# Side-chain chemistry at an antibody interface with an Rrf2 family regulator

The site on this BadM/Rrf2 family transcriptional regulator from Commensalibacter poses a mixed chemical problem. Basic side chains and a glutamate lie among exposed backbone groups and small nonpolar patches, so a binder must cover hydrophobic surface while compensating the polar groups it removes from water. The binder here is an antibody Fv. All structures and effects on binding are computed, and none has been tested experimentally.

Target sequence: MILRQDRAIIAILIVTDIAFYSSRNNTVSAADISTRTNLPKRSIEPLLQLLSKASILESTRGPHGGYHLGKPKRLITIANIIQAISVQEKEKYTEILSPLYQQVVKPFWEETDHKILKDTSKITLQDLIKNAEEKGMKRPRPNPIYFTI

Starting design: VH: EVQLQESGPSLVKPSQTLSLTCSVTGDSITTGLSSWIRKFPGNKLEYMGYIWLLDTISYHPSLKSRISITRDTSKNQYYLQLNSVTTEDTATYYCARGTLQYWGQGTSVTVSS VL: DIVLTQSPATLSVTPGDSVSLSCRASQSVDNRLHWYQQKSHESPRLLIKYISNLFSGIPSRFSGSGSGTDFTLSINSVETEDFGMYFCQQNNADPSTFGGGTKLEIK

Here is the predicted structure of the unmutated complex.
Amino acid sequence: MILRQDRAIIAILIVTDIAFYSSRNNTVSAADISTRTNLPKRSIEPLLQLLSKASILESTRGPHGGYHLGKPKRLITIANIIQAISVQEKEKYTEILSPLYQQVVKPFWEETDHKILKDTSKITLQDLIKNAEEKGMKRPRPNPIYFTI
Amino acid sequence: EVQLQESGPSLVKPSQTLSLTCSVTGDSITTGLSSWIRKFPGNKLEYMGYIWLLDTISYHPSLKSRISITRDTSKNQYYLQLNSVTTEDTATYYCARGTLQYWGQGTSVTVSS
Amino acid sequence: DIVLTQSPATLSVTPGDSVSLSCRASQSVDNRLHWYQQKSHESPRLLIKYISNLFSGIPSRFSGSGSGTDFTLSINSVETEDFGMYFCQQNNADPSTFGGGTKLEIK
Repeated sequence: MILRQDRAIIAILIVTDIAFYSSRNNTVSAADISTRTNLPKRSIEPLLQLLSKASILESTRGPHGGYHLGKPKRLITIANIIQAISVQEKEKYTEILSPLYQQVVKPFWEETDHKILKDTSKITLQDLIKNAEEKGMKRPRPNPIYFTI
Repeated sequence: EVQLQESGPSLVKPSQTLSLTCSVTGDSITTGLSSWIRKFPGNKLEYMGYIWLLDTISYHPSLKSRISITRDTSKNQYYLQLNSVTTEDTATYYCARGTLQYWGQGTSVTVSS
Repeated sequence: DIVLTQSPATLSVTPGDSVSLSCRASQSVDNRLHWYQQKSHESPRLLIKYISNLFSGIPSRFSGSGSGTDFTLSINSVETEDFGMYFCQQNNADPSTFGGGTKLEIK
């Protein structure tokens, strides 16, 4: 469902940022994303919570808390991300009683929405990360773990 | 507080269909992962499958021909259907959600003539 | 399927002992390796996510370590409430799989 296209772009960016910059030993915070994108944290935090409820992201508590992917990036489609931030919105429009809406406008838009979800179901988060790497972007190296035993 | 509870028959005859319900309170099943896991006699766990966003399904390959996981978001319930059961399907069945931090109590199912 | 092999199958200890339980994966599971405890007549309980991240409400005597294919759950000073089954689980590849379990029992 793409009724909230402005949110979809930001949600895809947030998940891609987390996938690109997180590692085994570090997570990505809302502040990290805000600094890199110049988006206000108030725009980012509600989407992080929806994405976490959807199991696209998972949060870690503590002084180094933040977010990482809840599933491997090859198992997350762009359609999954769009749906995760759209789940709560679909009931808002069930009240419109116009026959023109119910019989013409609604079916037209639902068909368009379905095509977009179908196409984005073919694109994984891993595809976006590979595209970024092909364009010369380099993922940060993981922090080393040292143990004195 | 998120709670999960399995319900369904405790005894099923071979070749019949096992049908179980997971009722969820304290969270909406419209989002997140909804899973079925079973524990065989001898304490072996098997991840049977999940239903996710856009009704995305993943089934254990050994069960793919006879398993179905579905949901009804208006009832906040999701379901397991396992066709053509044998005595090897005797197990305790669990529903679980998310990254398996929420589990039902489990329901014991015996497949026997 | 990714096979998780847990060893030993049974570990008999006295309360106060420190123990380590092993989980070995047939191929890399990245960091997507998790640990569960199951006591008799109870549902599994999540202990540790992502190798070493202690889940909320779990005592600090539990810890996890490892990488790639070799993982360890450690219990520092076992308490009487810790006896039961311990399972590792991977969700890096579908199907998700569990190890065969280690039974921790009183000596």

Numbering is sequential along each chain and follows no antibody convention. Each mutant is made from, and compared with, the best design so far.

## Light CDR1 and the heavy-chain loops

The binder bearing light R32G is predicted to fall far short of the starting design. In CDR1, light R32 hydrogen-bonds to the backbone of target L69, G70 and K71 and lies against K71 and P72. Glycine has no side chain to do either job, which may explain why the mutant has no reliably modeled binding position.

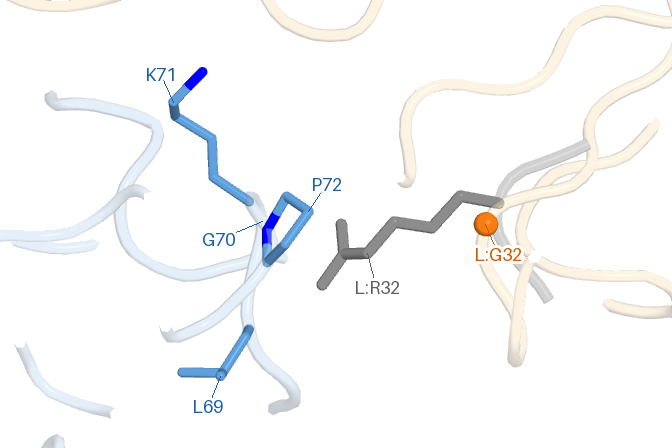
Light R32G is shown with the old side chain in gray, the new residue in orange and target L69, G70, K71 and P72 in blue. Dashes in these pictures mark polar contacts in a single prediction; some don't hold up in repeat predictions, and the text doesn't count them.

Our model estimates that heavy T99R leaves binding about unchanged. In CDR3, the threonine's hydrogen bond to target E58 gives way to a salt bridge, and the arginine also meets target S55 and bonds to the L57 backbone. The cost of ordering and desolvating a long, charged side chain may offset these additions, and threonine stays.

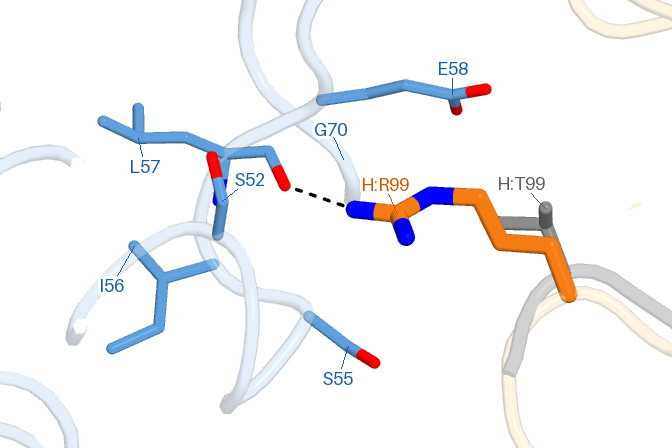
Heavy T99R is shown with target S55, L57, E58 and nearby residues.

Heavy W52Y/light R32H yields a much looser predicted binder. In CDR2, heavy W52 hydrogen-bonds to the backbone of target A54 and rests against I56, K71 and N80. Both it and light R32 give way to smaller side chains, but with no dependable model of the complex, the loss cannot be divided between them.

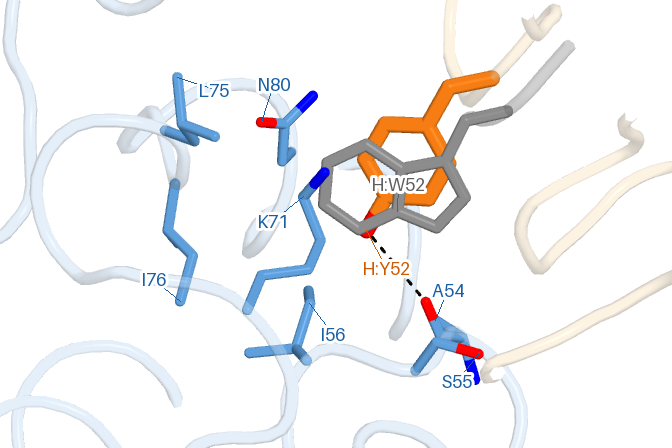
Heavy W52Y is shown among target residues including A54, I56, K71 and N80.

In the calculations, light R32P appears to compromise binding severely, and the antibody's placement becomes uncertain. Proline cannot supply the arginine's hydrogen bonds to the target backbone, and its ring may also distort the loop.

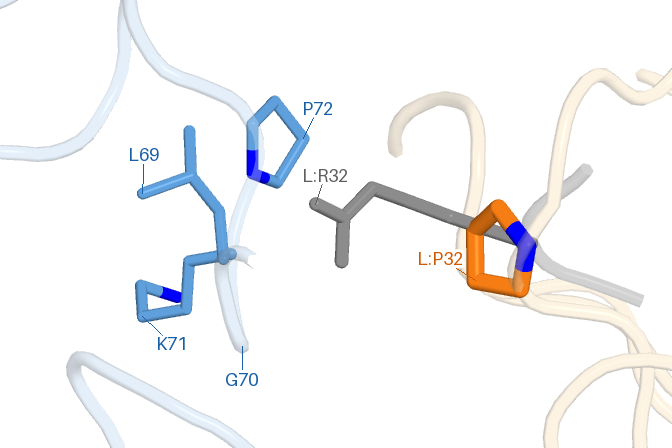
Light R32P is shown beside target L69, G70, K71 and P72.

With heavy G32W/light R32E, the complex is predicted to form far less readily. Heavy G32, in CDR1, only grazes target K53, A54 and S55, and tryptophan may not fit there. On the light chain, glutamate cannot donate hydrogen bonds as arginine does. No clear binding arrangement emerges, and either replacement could be responsible.

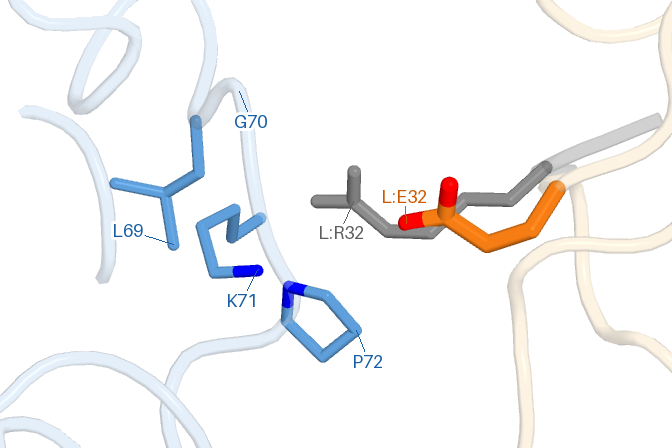
Light R32E is laid onto the earlier design's pose beside target L69, G70, K71 and P72.

The binder bearing light R32F is predicted to outperform the starting design and becomes the best design so far. Phenylalanine gives up the backbone hydrogen bonds but keeps the contact with target K71 and P72, suggesting that a flat ring suits the nonpolar parts of lysine and proline. Nearby, light Y50 switches its hydrogen bond from target E58 to the G70 backbone, and light I51 meets target R24. Heavy T99 also loses its bond to target E58, so the gain may partly reflect a wider resettling of the interface.

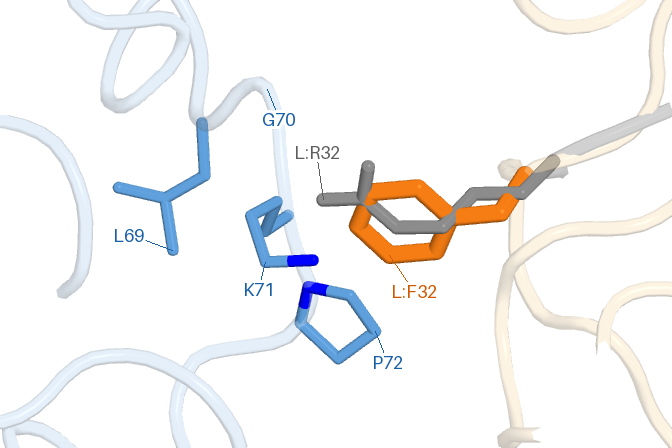
Light R32F is shown with target L69, G70, K71 and P72.

## Heavy CDR2 and CDR3

Our model estimates that heavy D55T/Q101K boosts binding, and both replacements are carried forward. Neither original residue has a steady target contact. Heavy T55 now hydrogen-bonds to target Q83, while heavy K101 brings a positive charge just within reach of target E58. Heavy T56 gains a bond to target N80, and light Y50 settles against target G70. In exchange, heavy L33, Y50 and L53 lose contacts with target S55, K71 and I56, respectively. The new bonds to the helix amides plausibly help, but neither replacement is tested alone.

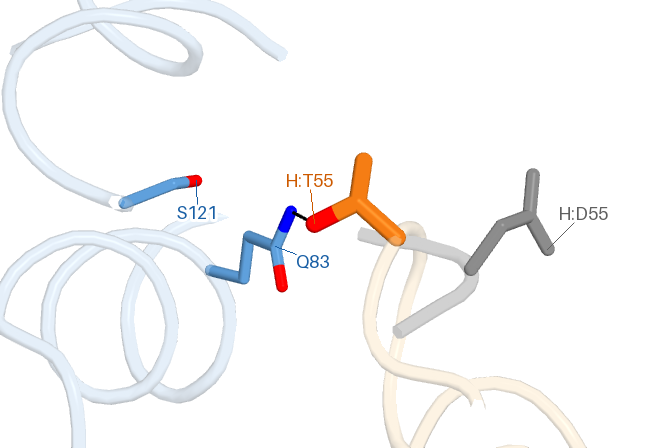
Heavy D55T is shown with target Q83 and S121, with the old binder laid onto the new pose.

Heavy W52I, applied to this binder, yields a far weaker predicted complex. Isoleucine still touches target K71 but loses I56, N80 and the hydrogen bond to the A54 backbone. This part of the site seems to call for the breadth of the indole ring and perhaps its NH donor.

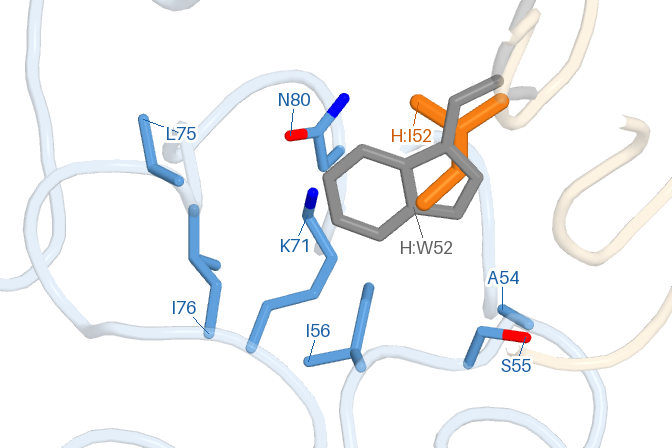
Heavy W52I is shown among target residues including A54, I56, K71 and N80.

## The light-chain loops and the surface around target E58

In the calculations, light N31L appears to be neutral and is not kept. The CDR1 asparagine brushes target R24 and H68, and leucine brushes only H68, so the added hydrophobic surface probably finds little to cover.

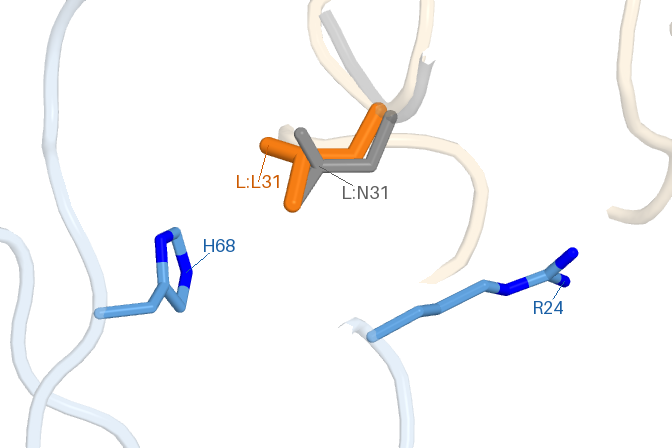
Light N31L is shown with target R24 and H68.

With light F32I, the complex is expected to form much less readily. Phenylalanine covers target G70, K71 and P72, whereas the isoleucine mutant cannot be placed with confidence. Hydrophobicity alone seems insufficient, perhaps because a shorter, β-branched side chain cannot reproduce the ring's flat face.

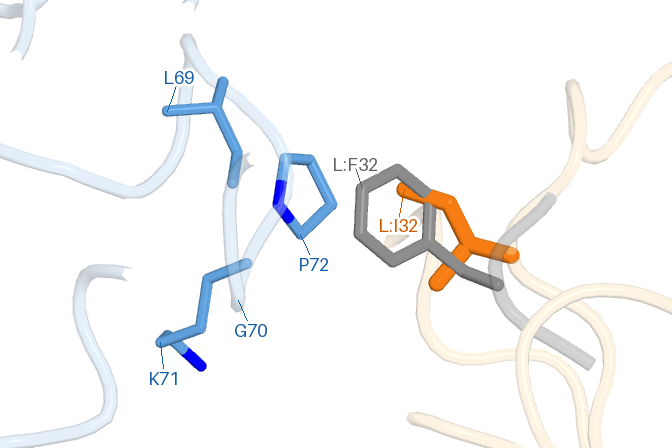
Light F32I is shown beside target L69, G70, K71 and P72.

The binder bearing light S56E is predicted to perform like the best design so far, and serine stays. Both residues at this CDR2 position make only glancing contact with target R61. The opposite charges form no salt bridge, possibly because both remain well solvated.

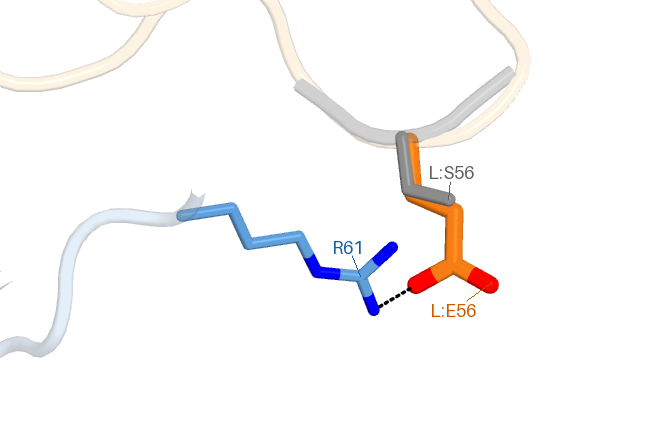
Light S56E is shown with target R61.

Our model estimates that heavy K101Y makes little difference to binding. Tyrosine hydrogen-bonds to target E58, which lysine only skims. The new bond may simply balance the lost charge attraction, and lysine is retained.

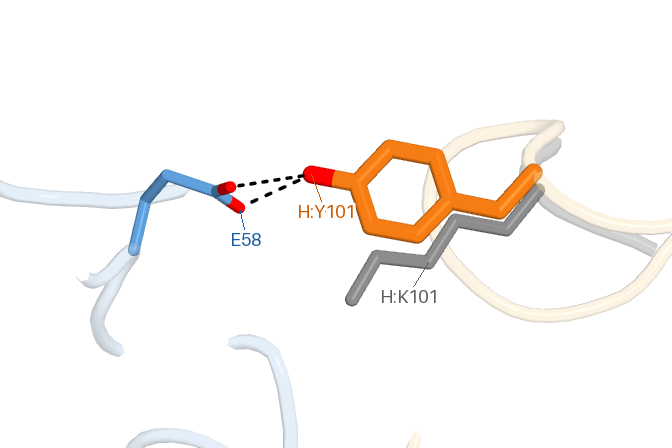
Heavy K101Y is shown with target E58.

Light N31T yields a binder computed to be roughly equivalent to the best design so far. Threonine rests against target R24, in place of the asparagine's faint contacts with R24 and H68. Touching a flexible arginine may be worth little, and the replacement is not kept.

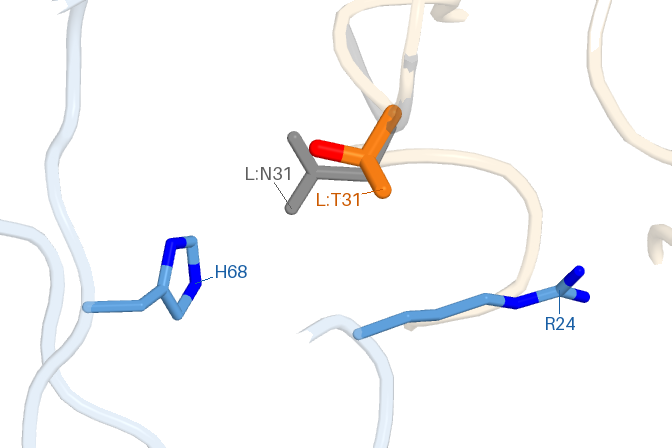
Light N31T is shown with target R24 and H68.

In the calculations, light D94Y appears to compromise binding. The CDR3 aspartate has a marginal contact with target L75, and tyrosine finds no steady partner. So small a change in contacts does not explain the loss.

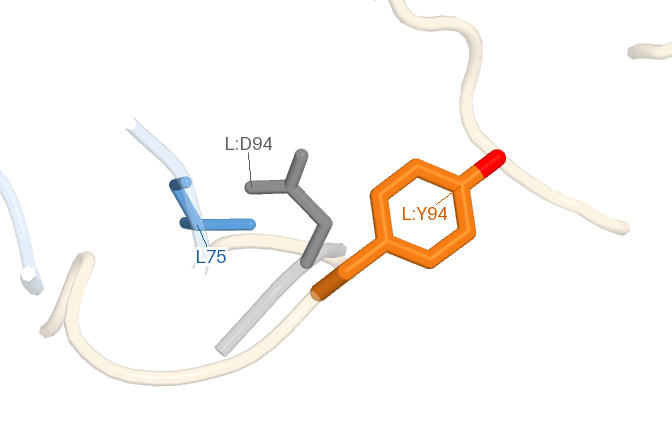
Light D94Y is shown with target L75.

With light F32L/D94E, the complex is predicted to form less readily. Leucine keeps contact with target K71 and P72, but neither it nor light Y50 lies against G70. The longer glutamate reaches target L75 more fully. Poorer coverage of target G70 is a plausible cause, although the two replacements are not tested separately.

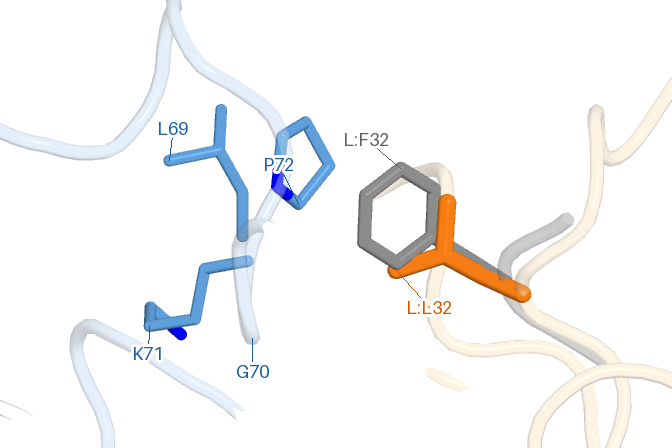
Light F32L is shown with target L69, G70, K71 and P72.

## Light CDR2 and heavy CDR1

The binder bearing light N53Q is predicted to outperform the best design so far and takes its place. Asparagine scarcely reaches target T60 and H68, whereas glutamine hydrogen-bonds to H68. The extra methylene probably brings the same amide group within bonding distance.

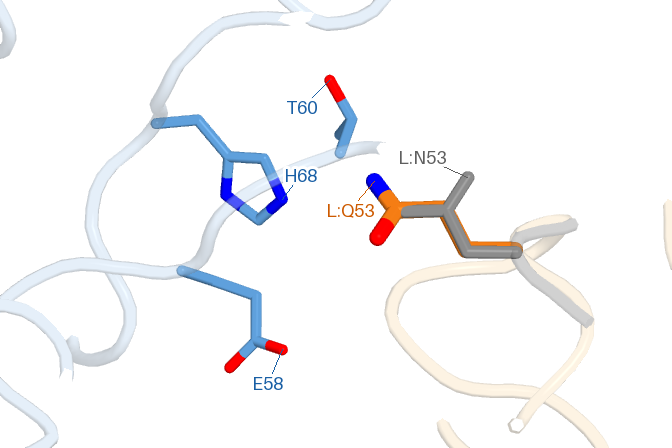
Light N53Q is shown with target E58, T60 and H68.

Our model estimates that heavy D27S leaves binding essentially unchanged. The aspartate forms a salt bridge with target K53, while serine has no lasting contact. Competition from water may make this ion pair worth little, and the replacement is not carried forward.

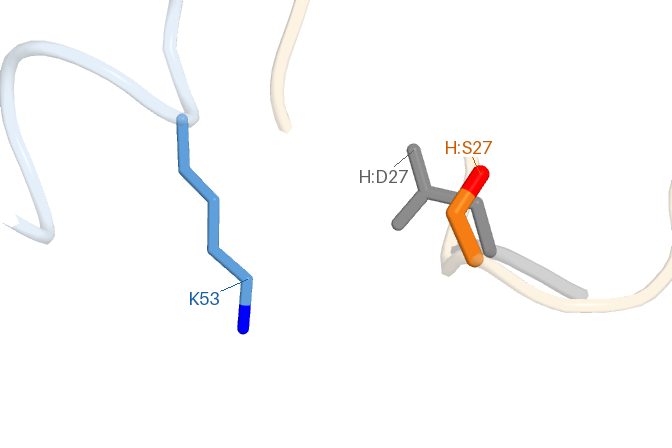
Heavy D27S is shown with target K53.

## The interface as a whole

The best design overall carries heavy D55T/Q101K and light R32F/N53Q. It is predicted to bind far better than the starting design, and its interface is modeled with confidence.

Final design: VH: EVQLQESGPSLVKPSQTLSLTCSVTGDSITTGLSSWIRKFPGNKLEYMGYIWLLTTISYHPSLKSRISITRDTSKNQYYLQLNSVTTEDTATYYCARGTLKYWGQGTSVTVSS VL: DIVLTQSPATLSVTPGDSVSLSCRASQSVDNFLHWYQQKSHESPRLLIKYISQLFSGIPSRFSGSGSGTDFTLSINSVETEDFGMYFCQQNNADPSTFGGGTKLEIK

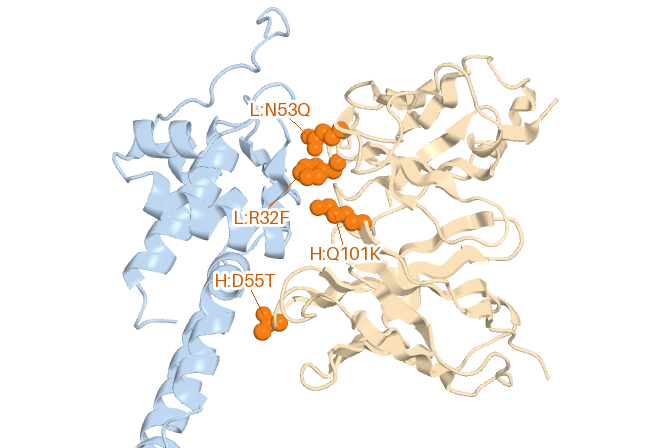
The final complex is shown with the target in pale blue, the binder in pale orange and the side chains that differ from the start as orange spheres.

The predictions favor an aromatic anchor on each chain, both touching target K71. Heavy position 52 does best with tryptophan, which in the final model also spans target I56, I76 and N80 and bonds to the A54 backbone. Light position 32 does best with phenylalanine over target G70, K71 and P72, with arginine a weaker alternative.

Around these anchors, the models favor neutral polar side chains of suitable reach. The clearest case is light Q53 at target H68. Heavy T55 and T56 likewise bond to target Q83 and N80, although heavy T55 is supported only as a pair with heavy K101. In the final model, that lysine and light K49 both form salt bridges with target E58.

The replacements tried at heavy 27 and 99 and light 31 and 56, like tyrosine at heavy 101, barely alter predicted binding, so an added contact or charge pair does not by itself signal a gain. The predictions argue against tyrosine at light 94 and, much more strongly, against glycine or proline at light 32 and isoleucine at either aromatic anchor.